# A nanobody against the strand and helices of a KH domain

The surface covered by this nanobody comprised a β-strand, the helices beside it and the adjoining loops of a KH type-2 domain-containing protein from Gnathostomata. No binding was measured, and every structure and outcome described here came from computational prediction.

Target sequence: MAVQISKKRKFVADGIFKAELNEFLTRELAEDGYSGVEVRVTPTRTEIIILATRTQNVLGEKGRRIRELTAVVQKRFGFPEGSVEQRA

Starting nanobody: EVKLVESGGGLVQPGGSLRLSCAASGGSGSLLYMGWYRQTPGKQRDLVADIYADGEINYGDSVKGRFTISRDNTKNTVYLQMNSLKPEDTAVYYCARDEVYPRGHLVVLTLYWGQGTQVTVSS

In silico complex, binder last:
């Protein structure tokens, strides 16, 4: 049985991800001048855009810190699936 | 912009093997991460295996011991060797790749997805 996520449920799930990501980053990046996050989703990419004053600290060595923080949120709450109808 | 092309999917009998490939082209950010995810209809994409730039590898619990991720740094290609396939491995498999860069007061992390390749395991 193929189950399509309704438009309302998908919209709510996307909002929860952004809200949880913002809450998490506010705590983890407080010492780095964190002031916001934007999430953009297209069929082929997900962009996570972090506003912070100490961008090198946010990145960590070779960008590992921010990727690992985002992966914790993704694993715990799921990625937004804004263009799921285009998948095979 | 990064473009990802998956290949190697198909129909296979239980117990069989497949090797998926994901070739990446384009992109100018710092590469952090490549991985394989899979998805059945109505469910979230689940991690299958990933590999970080420093060589750390992770596997999903259901594929440990059966699947092996590897990469060819000279070709910007990641592979997933899938052995001892089971019907529950049936899914669309997606390649993922992260790039990251600072831009002014922004840190931009971009996760790119391929189009997916179907793997079907049935007798």
């Amino acid at each position: 049985m193929a189950v399509q996520i309704s438009k309302k449920r998908k919209f709510v799930a996307d909002g929860i991800f952004k809200a949880e990501l913002n809450e998490f980053l506010t705590r983890e990046l407080a010492e780095d001048g964190y002031s916001g996050v934007e999430v953009r989703v297209t069929p082929t990419r997900t962009e996570i855009i972090i506003l912070a004053t100490r961008t090198q600290n946010v990145l960590g060595e070779k960008g590992r810190r921010i990727r690992e923080l985002t992966a914790v949120v993704q694993k715990r709450f799921g990625f937004p699936e804004g263009s799921v109808e285009q998948r095979a | 912009e990064v473009k990802l092309v998956e290949s190697g999917g198909g129909l296979v009998q239980p117990g069989g093997s497949l090797r998926l490939s994901c070739a990446a082209s384009g992109g100018s950010g710092s590469l952090l991460y490549m991985g394989w995810y899979r998805q059945t209809p109505g469910k979230q994409r689940d991690l299958v295996a990933d590999i970080y730039a420093d060589g750390e590898i992770n596997y999903g619990d259901s594929v440990k011991g059966r699947f092996t991720i590897s990469r060819d740094n000279t070709k910007n290609t990641v592979y997933l060797q899938m052995n001892s396939l089971k019907p529950e491995d049936t899914a669309v498999y997606y390649c993922a790749r992260d790039e990251v860069y600072p831009r002014g007061h922004l840190v931009v992390l971009t996760l790119y997805w391929g189009q997916g390749t179907q793997v079907t395991v049935s007798s």

Residues are numbered sequentially along each chain, not by an antibody scheme. In the starting model, the binder's CDR3 ran alongside target residues T44 to A52, joined to them by backbone hydrogen bonds, while CDR1 and CDR2 met the region around target R64 and R67. Each candidate was made from, and compared with, the best design so far, called the reference. All replacements were in the binder.

## CDR3 along the strand and helices

The first candidate combined V107I and L109N. V107 had paired with the backbone of target I50 and touched target T55, V58 and L59; L109 had paired with target I48 and lain against target I48, R67 and T70. The predicted loss was large. No reliable pose emerged, so new contacts could not be assigned. A polar amide in place of a packed leucine was a plausible cause, although the two replacements were not separated.

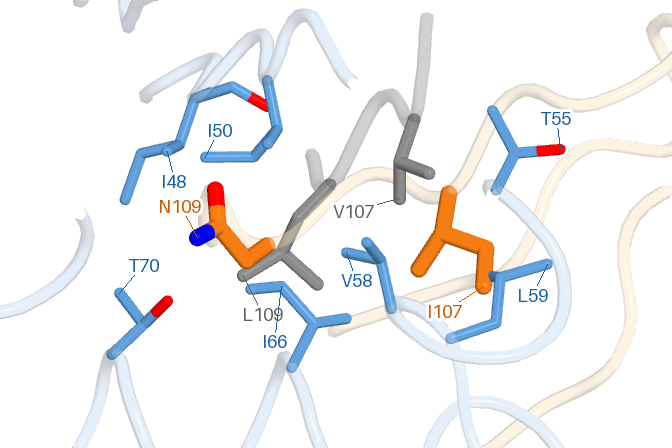
V107I and L109N are laid onto the earlier pose, with old side chains in gray, new ones in orange, and target residues including I48, I50, V58 and I66 in blue. Only one of the repeated predictions is pictured each time, with dashes for its possible hydrogen bonds; the description keeps to bonds found in a majority of the models.

P102L replaced a CDR3 proline that rested on target L59. The candidate ranked better and became the reference. Leucine lay against target T55, and the pose shifted: binder L32 reached target I66, while binder Y52 and D54 took over from Y33 and D98 at target R67. Exchanging the rigid ring for a flexible aliphatic side chain may have let the loop settle more favorably.

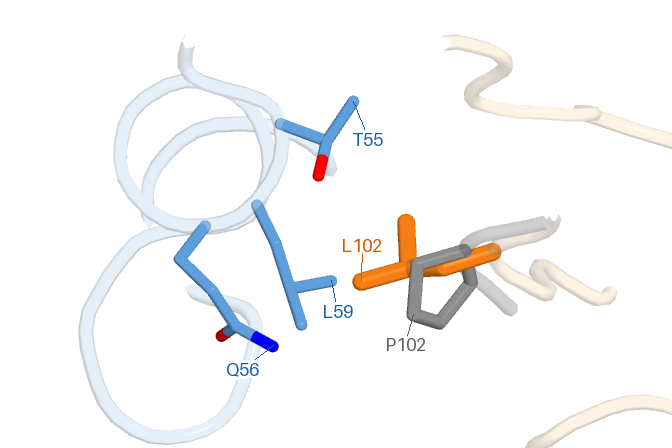
P102L is shown with target T55, Q56 and L59.

V108I lengthened a side chain that touched target I49. The ranking hardly moved, and valine was kept. Isoleucine reached target E47 as well, while binder V100 lost contact with target I66.

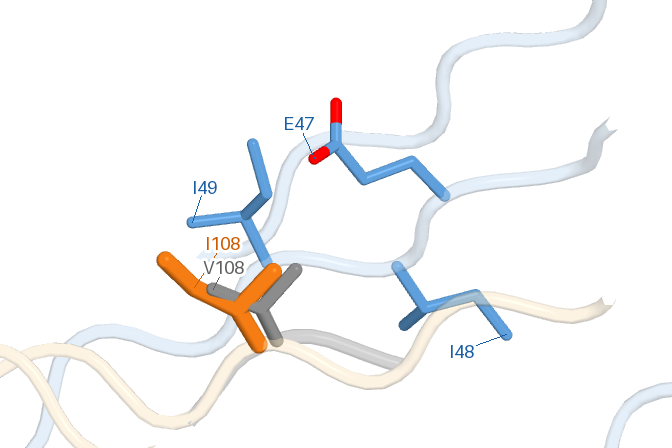
V108I is shown beside target E47, I48 and I49.

## The three CDRs around the helices

In CDR2, Y52M replaced a tyrosine lying against target R67. This candidate ranked level with the reference and was not retained. Methionine kept the contact while neighboring interactions rearranged, suggesting that an aromatic ring was not essential there.

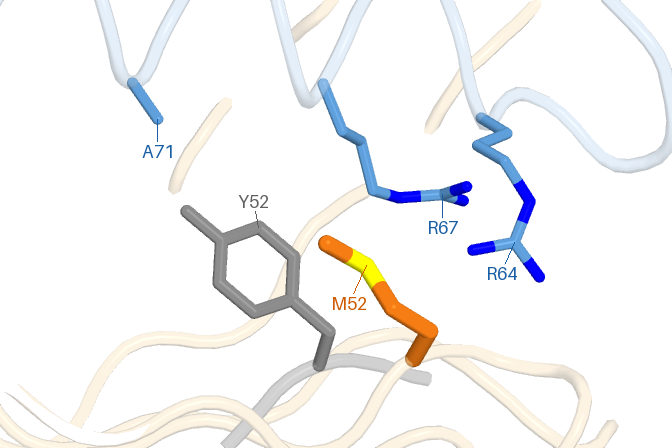
Y52M is shown with target R64, R67 and A71.

Y52W and L102P together altered the residues touching target R67 and T55, respectively. The pair underperformed in silico. Tryptophan spanned target R64 and R67, proline returned to target L59, and the salt bridges from binder D54 and E56 to target R67 disappeared. Given the earlier comparison at position 102, proline was the likelier cause, though tryptophan may have contributed.

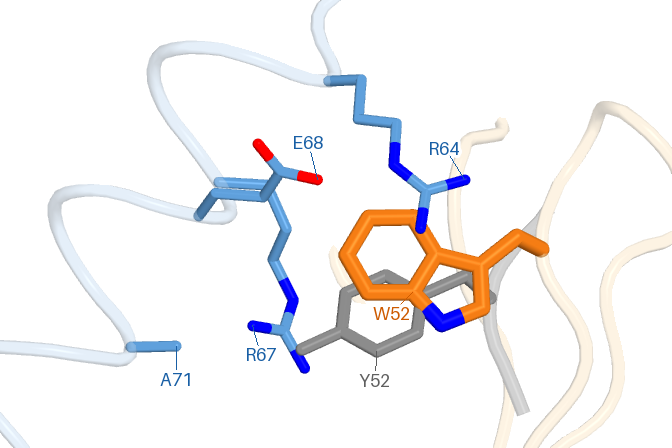
Y52W is shown among target R64, R67, E68 and A71.

L102Y put an aromatic ring where leucine had met target T55. A predicted loss followed. Tyrosine touched target T55, Q56 and L59 and hydrogen-bonded to Q56, but binder L32 left target I66 and the CDR2 salt bridges to target R67 were lost. The same losses had accompanied proline, so leucine may have suited the overall pose better despite its smaller local footprint.

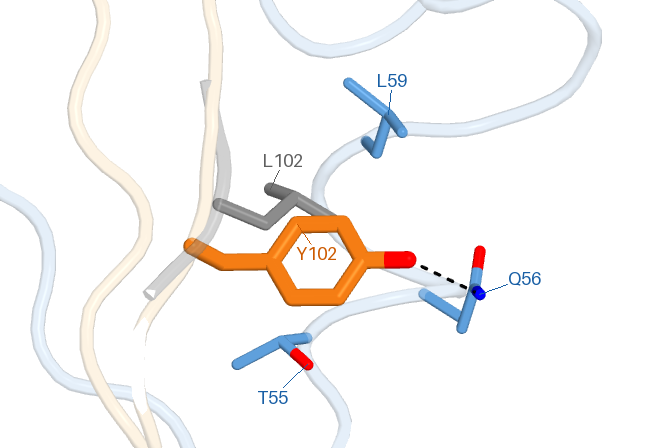
L102Y is shown with target T55, Q56 and L59.

V108Q introduced an amide at the valine contacting target I49. It made no appreciable difference to the ranking and was set aside. Glutamine still lay against that isoleucine, presumably through its methylene groups, indicating some tolerance of polarity.

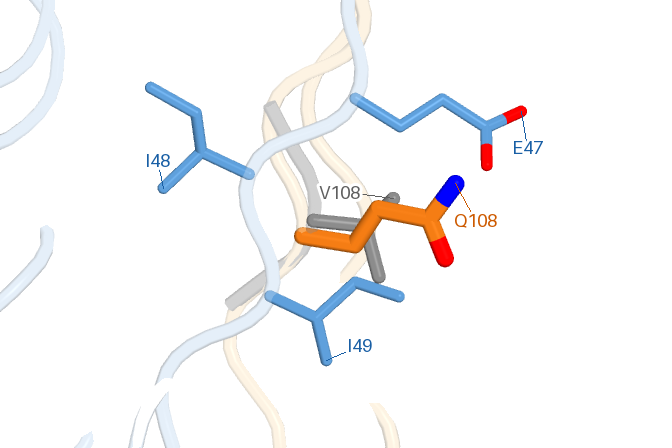
V108Q is shown along target E47, I48 and I49.

In CDR1, L32D placed a charge where leucine had touched target I66, R67 and T70. The result was about even, so leucine stayed. The pose shifted, and aspartate formed a salt bridge with target R67 as binder D54 and E56 lost theirs. One set of interactions appeared to compensate for another.

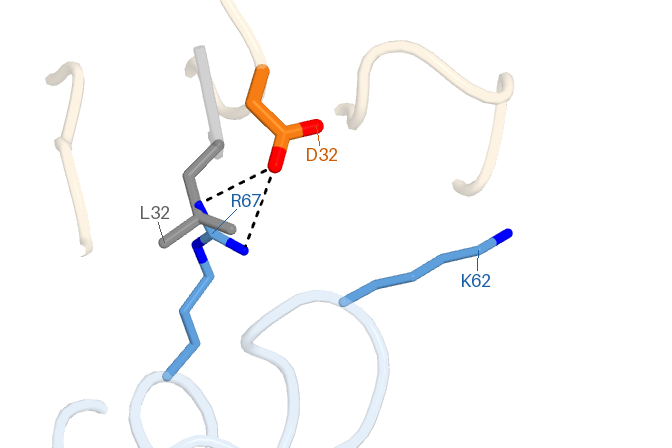
L32D is shown near target K62 and R67, with the old binder laid onto the new pose.

D98L removed the charge from a CDR3 residue that sat against target T70. It outperformed the reference in silico and was carried forward. Leucine kept that contact, while binder R45 gained one with target E81 and binder W113 with target R45. Shielding a carboxylate from water is costly without a charged partner, which may explain the preference for a nonpolar side chain here.

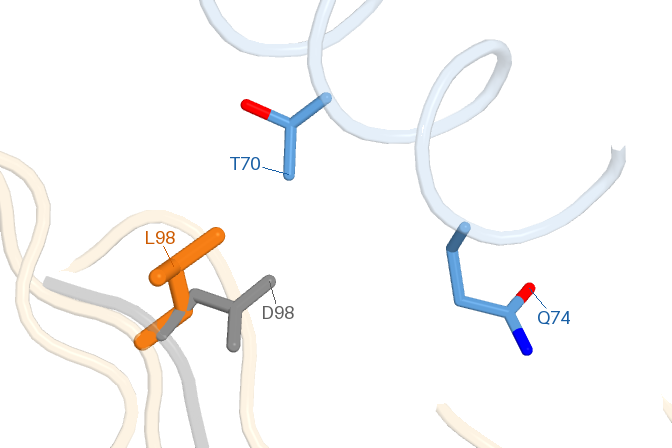
D98L is shown with target T70 and Q74.

Y33F was paired with Y112W. Y33 had only grazed target T70 and F79, whereas Y112 rested on target R45. The combination brought a predicted gain and became the reference. Phenylalanine settled against target T70 and tryptophan stayed on target R45, although binder L102 lost contact with target Q56. Either closer packing without the hydroxyl or a broader ring against arginine could have helped; neither replacement was tested alone.

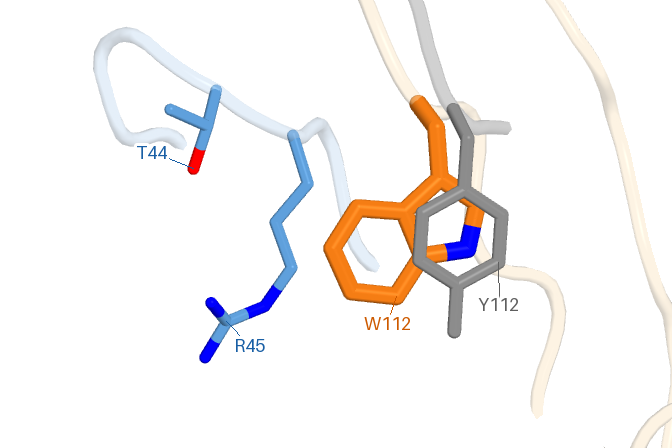
Y112W is shown beside target T44 and R45.

## The paired strand and its flanks

L111D changed a residue that paired with the backbone of target T46 and leaned on target F79. The candidate ranked far worse. Both contacts persisted, but the binder's framework lost packing against target T44, Q74 and E81. A carboxylate was probably a poor partner for the nonpolar phenylalanine ring, a reminder that a contact can survive without being favorable.

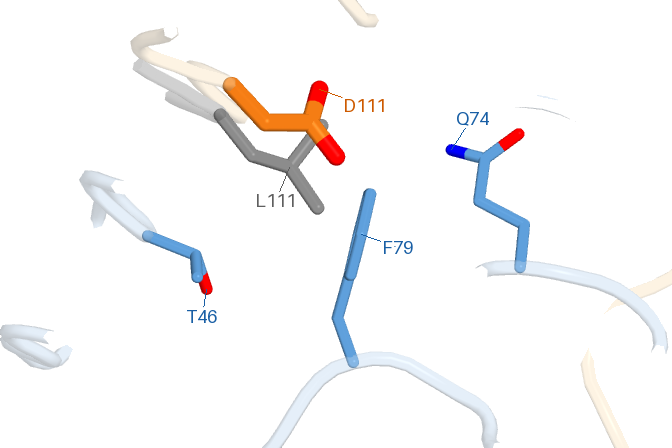
L111D is shown with target T46, Q74 and F79.

L109V shortened the leucine that now lay against target I48 and I66. It underperformed in silico. Valine retained the backbone hydrogen bond to target I48 and the contact with I66, but no longer packed against I48. It seemed too short to bridge strand and helix.

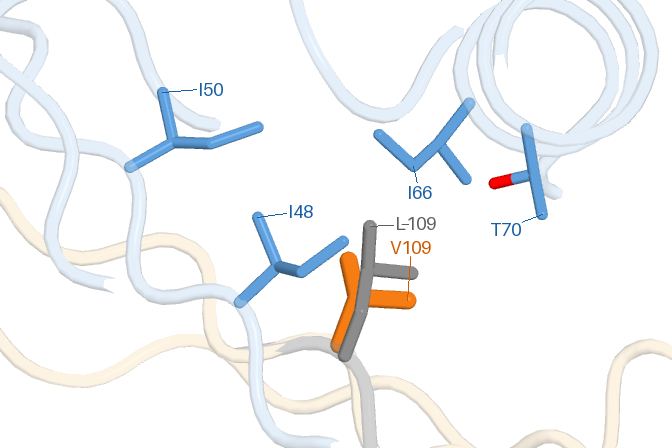
L109V is shown among target I48, I50, I66 and T70.

L32P and T110S replaced residues touching target I66 and R45, respectively. Together they produced a large predicted loss. Proline made no consistent target contact, serine only brushed the strand, and binder W113 lost its interactions with target R45 and T46. Proline may have constrained CDR1, or the loss of threonine's β-branch may have loosened the paired strand; the effects could not be separated.

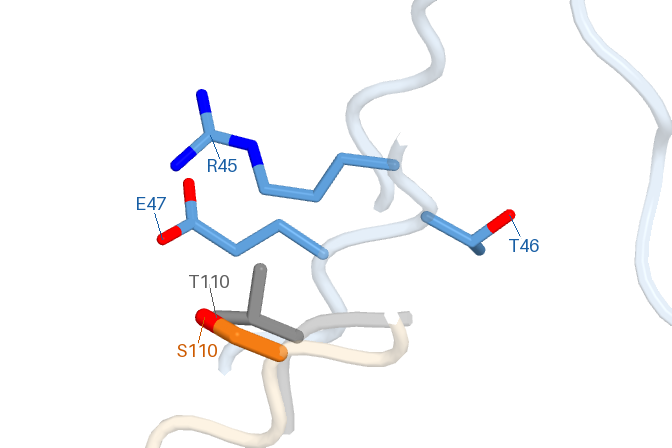
T110S is shown along target R45, T46 and E47.

Y52F and L98N altered the contacts with target R67 and T70, respectively. This pair ranked worse. Phenylalanine remained on the arginine, whereas asparagine scarcely reached the threonine. That fitted a preference for nonpolar packing at position 98, although a cost from Y52F was not excluded.

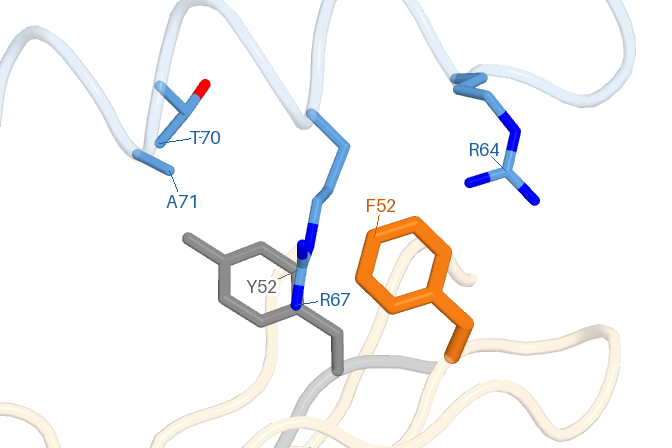
Y52F is shown with target R64, R67, T70 and A71.

V108L changed a valine that, in this reference, touched target E47 and I49. The prediction was essentially unchanged, and the reference stood. Leucine kept only the contact with target I49, which appeared sufficient.

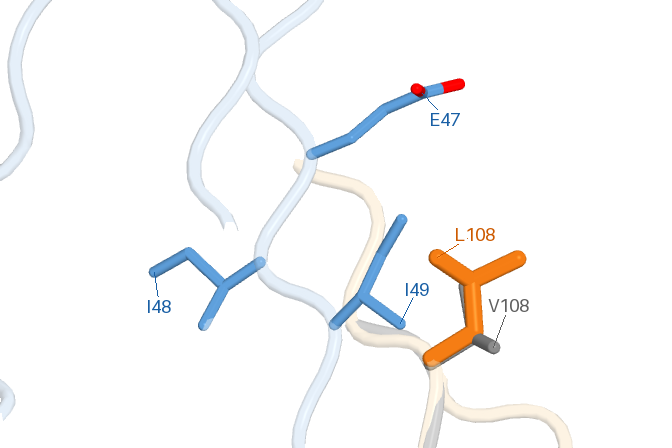
V108L is shown beside target E47, I48 and I49.

D54E lengthened the acid that formed a salt bridge with target R67, while W112V removed the ring lying on target R45. The outcome was a predicted loss. Glutamate preserved the salt bridge, but valine made only glancing contact with target T44 and R45. Loss of the aromatic surface was the likelier explanation, though it was not isolated.

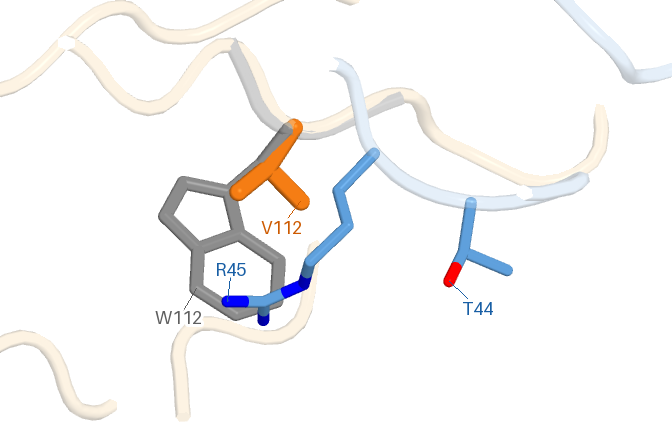
W112V is shown with target T44 and R45.

V108I was tried again, now with valine touching both target E47 and I49. The candidate ranked about the same and was not adopted. Isoleucine contacted only target I49, and its extra carbon offered no evident advantage.

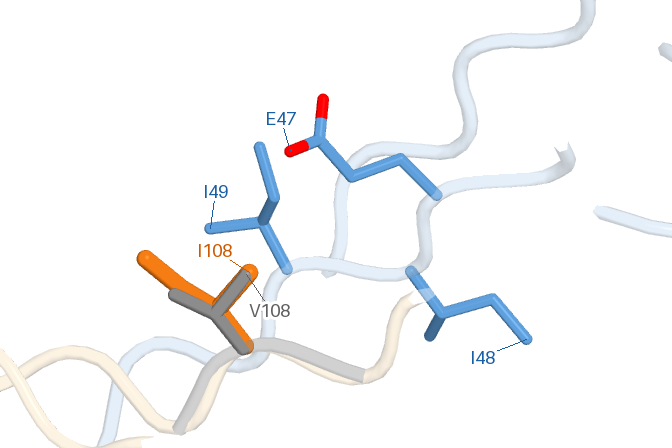
V108I is shown along target E47, I48 and I49.

H105N was then combined with V108I. Histidine had paired with the backbone of target A52 and touched target A52 and T53, while valine lay on target E47 and I49. Neither a gain nor a loss was predicted, so the reference was kept. Asparagine held the backbone hydrogen bond without the packing, and isoleucine again met target I49. The main chain seemed to matter more than the ring at position 105.

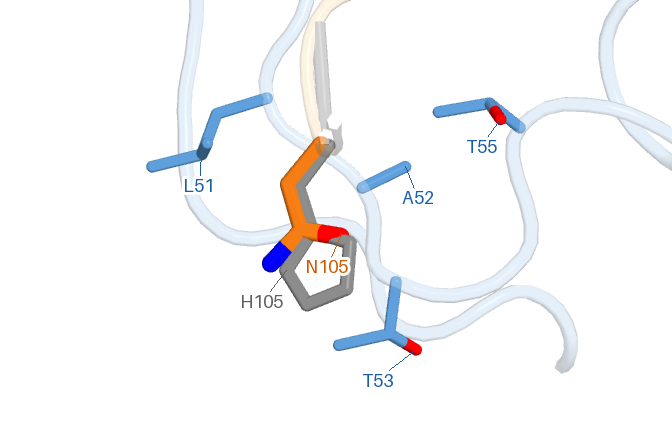
H105N is shown with target L51, A52, T53 and T55.

L32M and L109F replaced two leucines that both touched target I66, with L109 also resting on target I48. The candidate ranked worse than the reference. Methionine additionally reached target R67, and phenylalanine added target I50 and T70, while binder W113 lost contact with target E81. These contacts did not readily explain the result. The ring may have crowded the space between strand and helix, but methionine could also have been responsible.

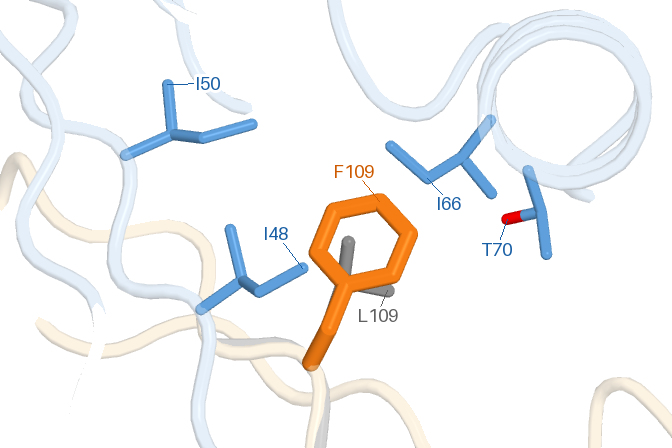
L109F is shown among target I48, I50, I66 and T70.

## The whole interface

The best design carried Y33F, D98L, P102L and Y112W. It ranked far better than the starting nanobody, and its interface was predicted with confidence.

Final nanobody: EVKLVESGGGLVQPGGSLRLSCAASGGSGSLLFMGWYRQTPGKQRDLVADIYADGEINYGDSVKGRFTISRDNTKNTVYLQMNSLKPEDTAVYYCARLEVYLRGHLVVLTLWWGQGTQVTVSS

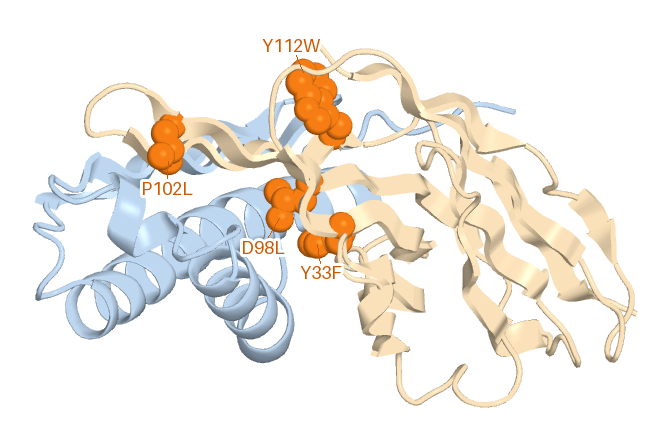
The final complex is shown with the target in pale blue, the binder in pale orange and the side chains that differ from the start as orange spheres.

The predictions favored a binder that paired with the target strand through the backbones of positions 105, 107, 109, 111 and 113. Along that stretch they favored nonpolar side chains of fitting size: binder V107 against target T55 and V58, L109 between target I48 and I66, and L111 on target F79. Leucine was also preferred at binder positions 98 and 102, facing target T70 and T55. Support for binder F33 against target T70, and for T110 and W112 against target R45, came only from paired replacements, as did that for V107.

Binder Y52 and D54 supplied packing and a salt bridge at target R67, with methionine tolerated at 52. Position 108 accepted isoleucine, leucine or glutamine without benefit. The predictions argued against aspartate at 111 or 98, a shorter side chain at 109, and proline or tyrosine at 102. With less certainty, because the replacements came in pairs, they also disfavored asparagine at 98 or 109, phenylalanine at 109, proline at 32, and smaller side chains at 110 and 112.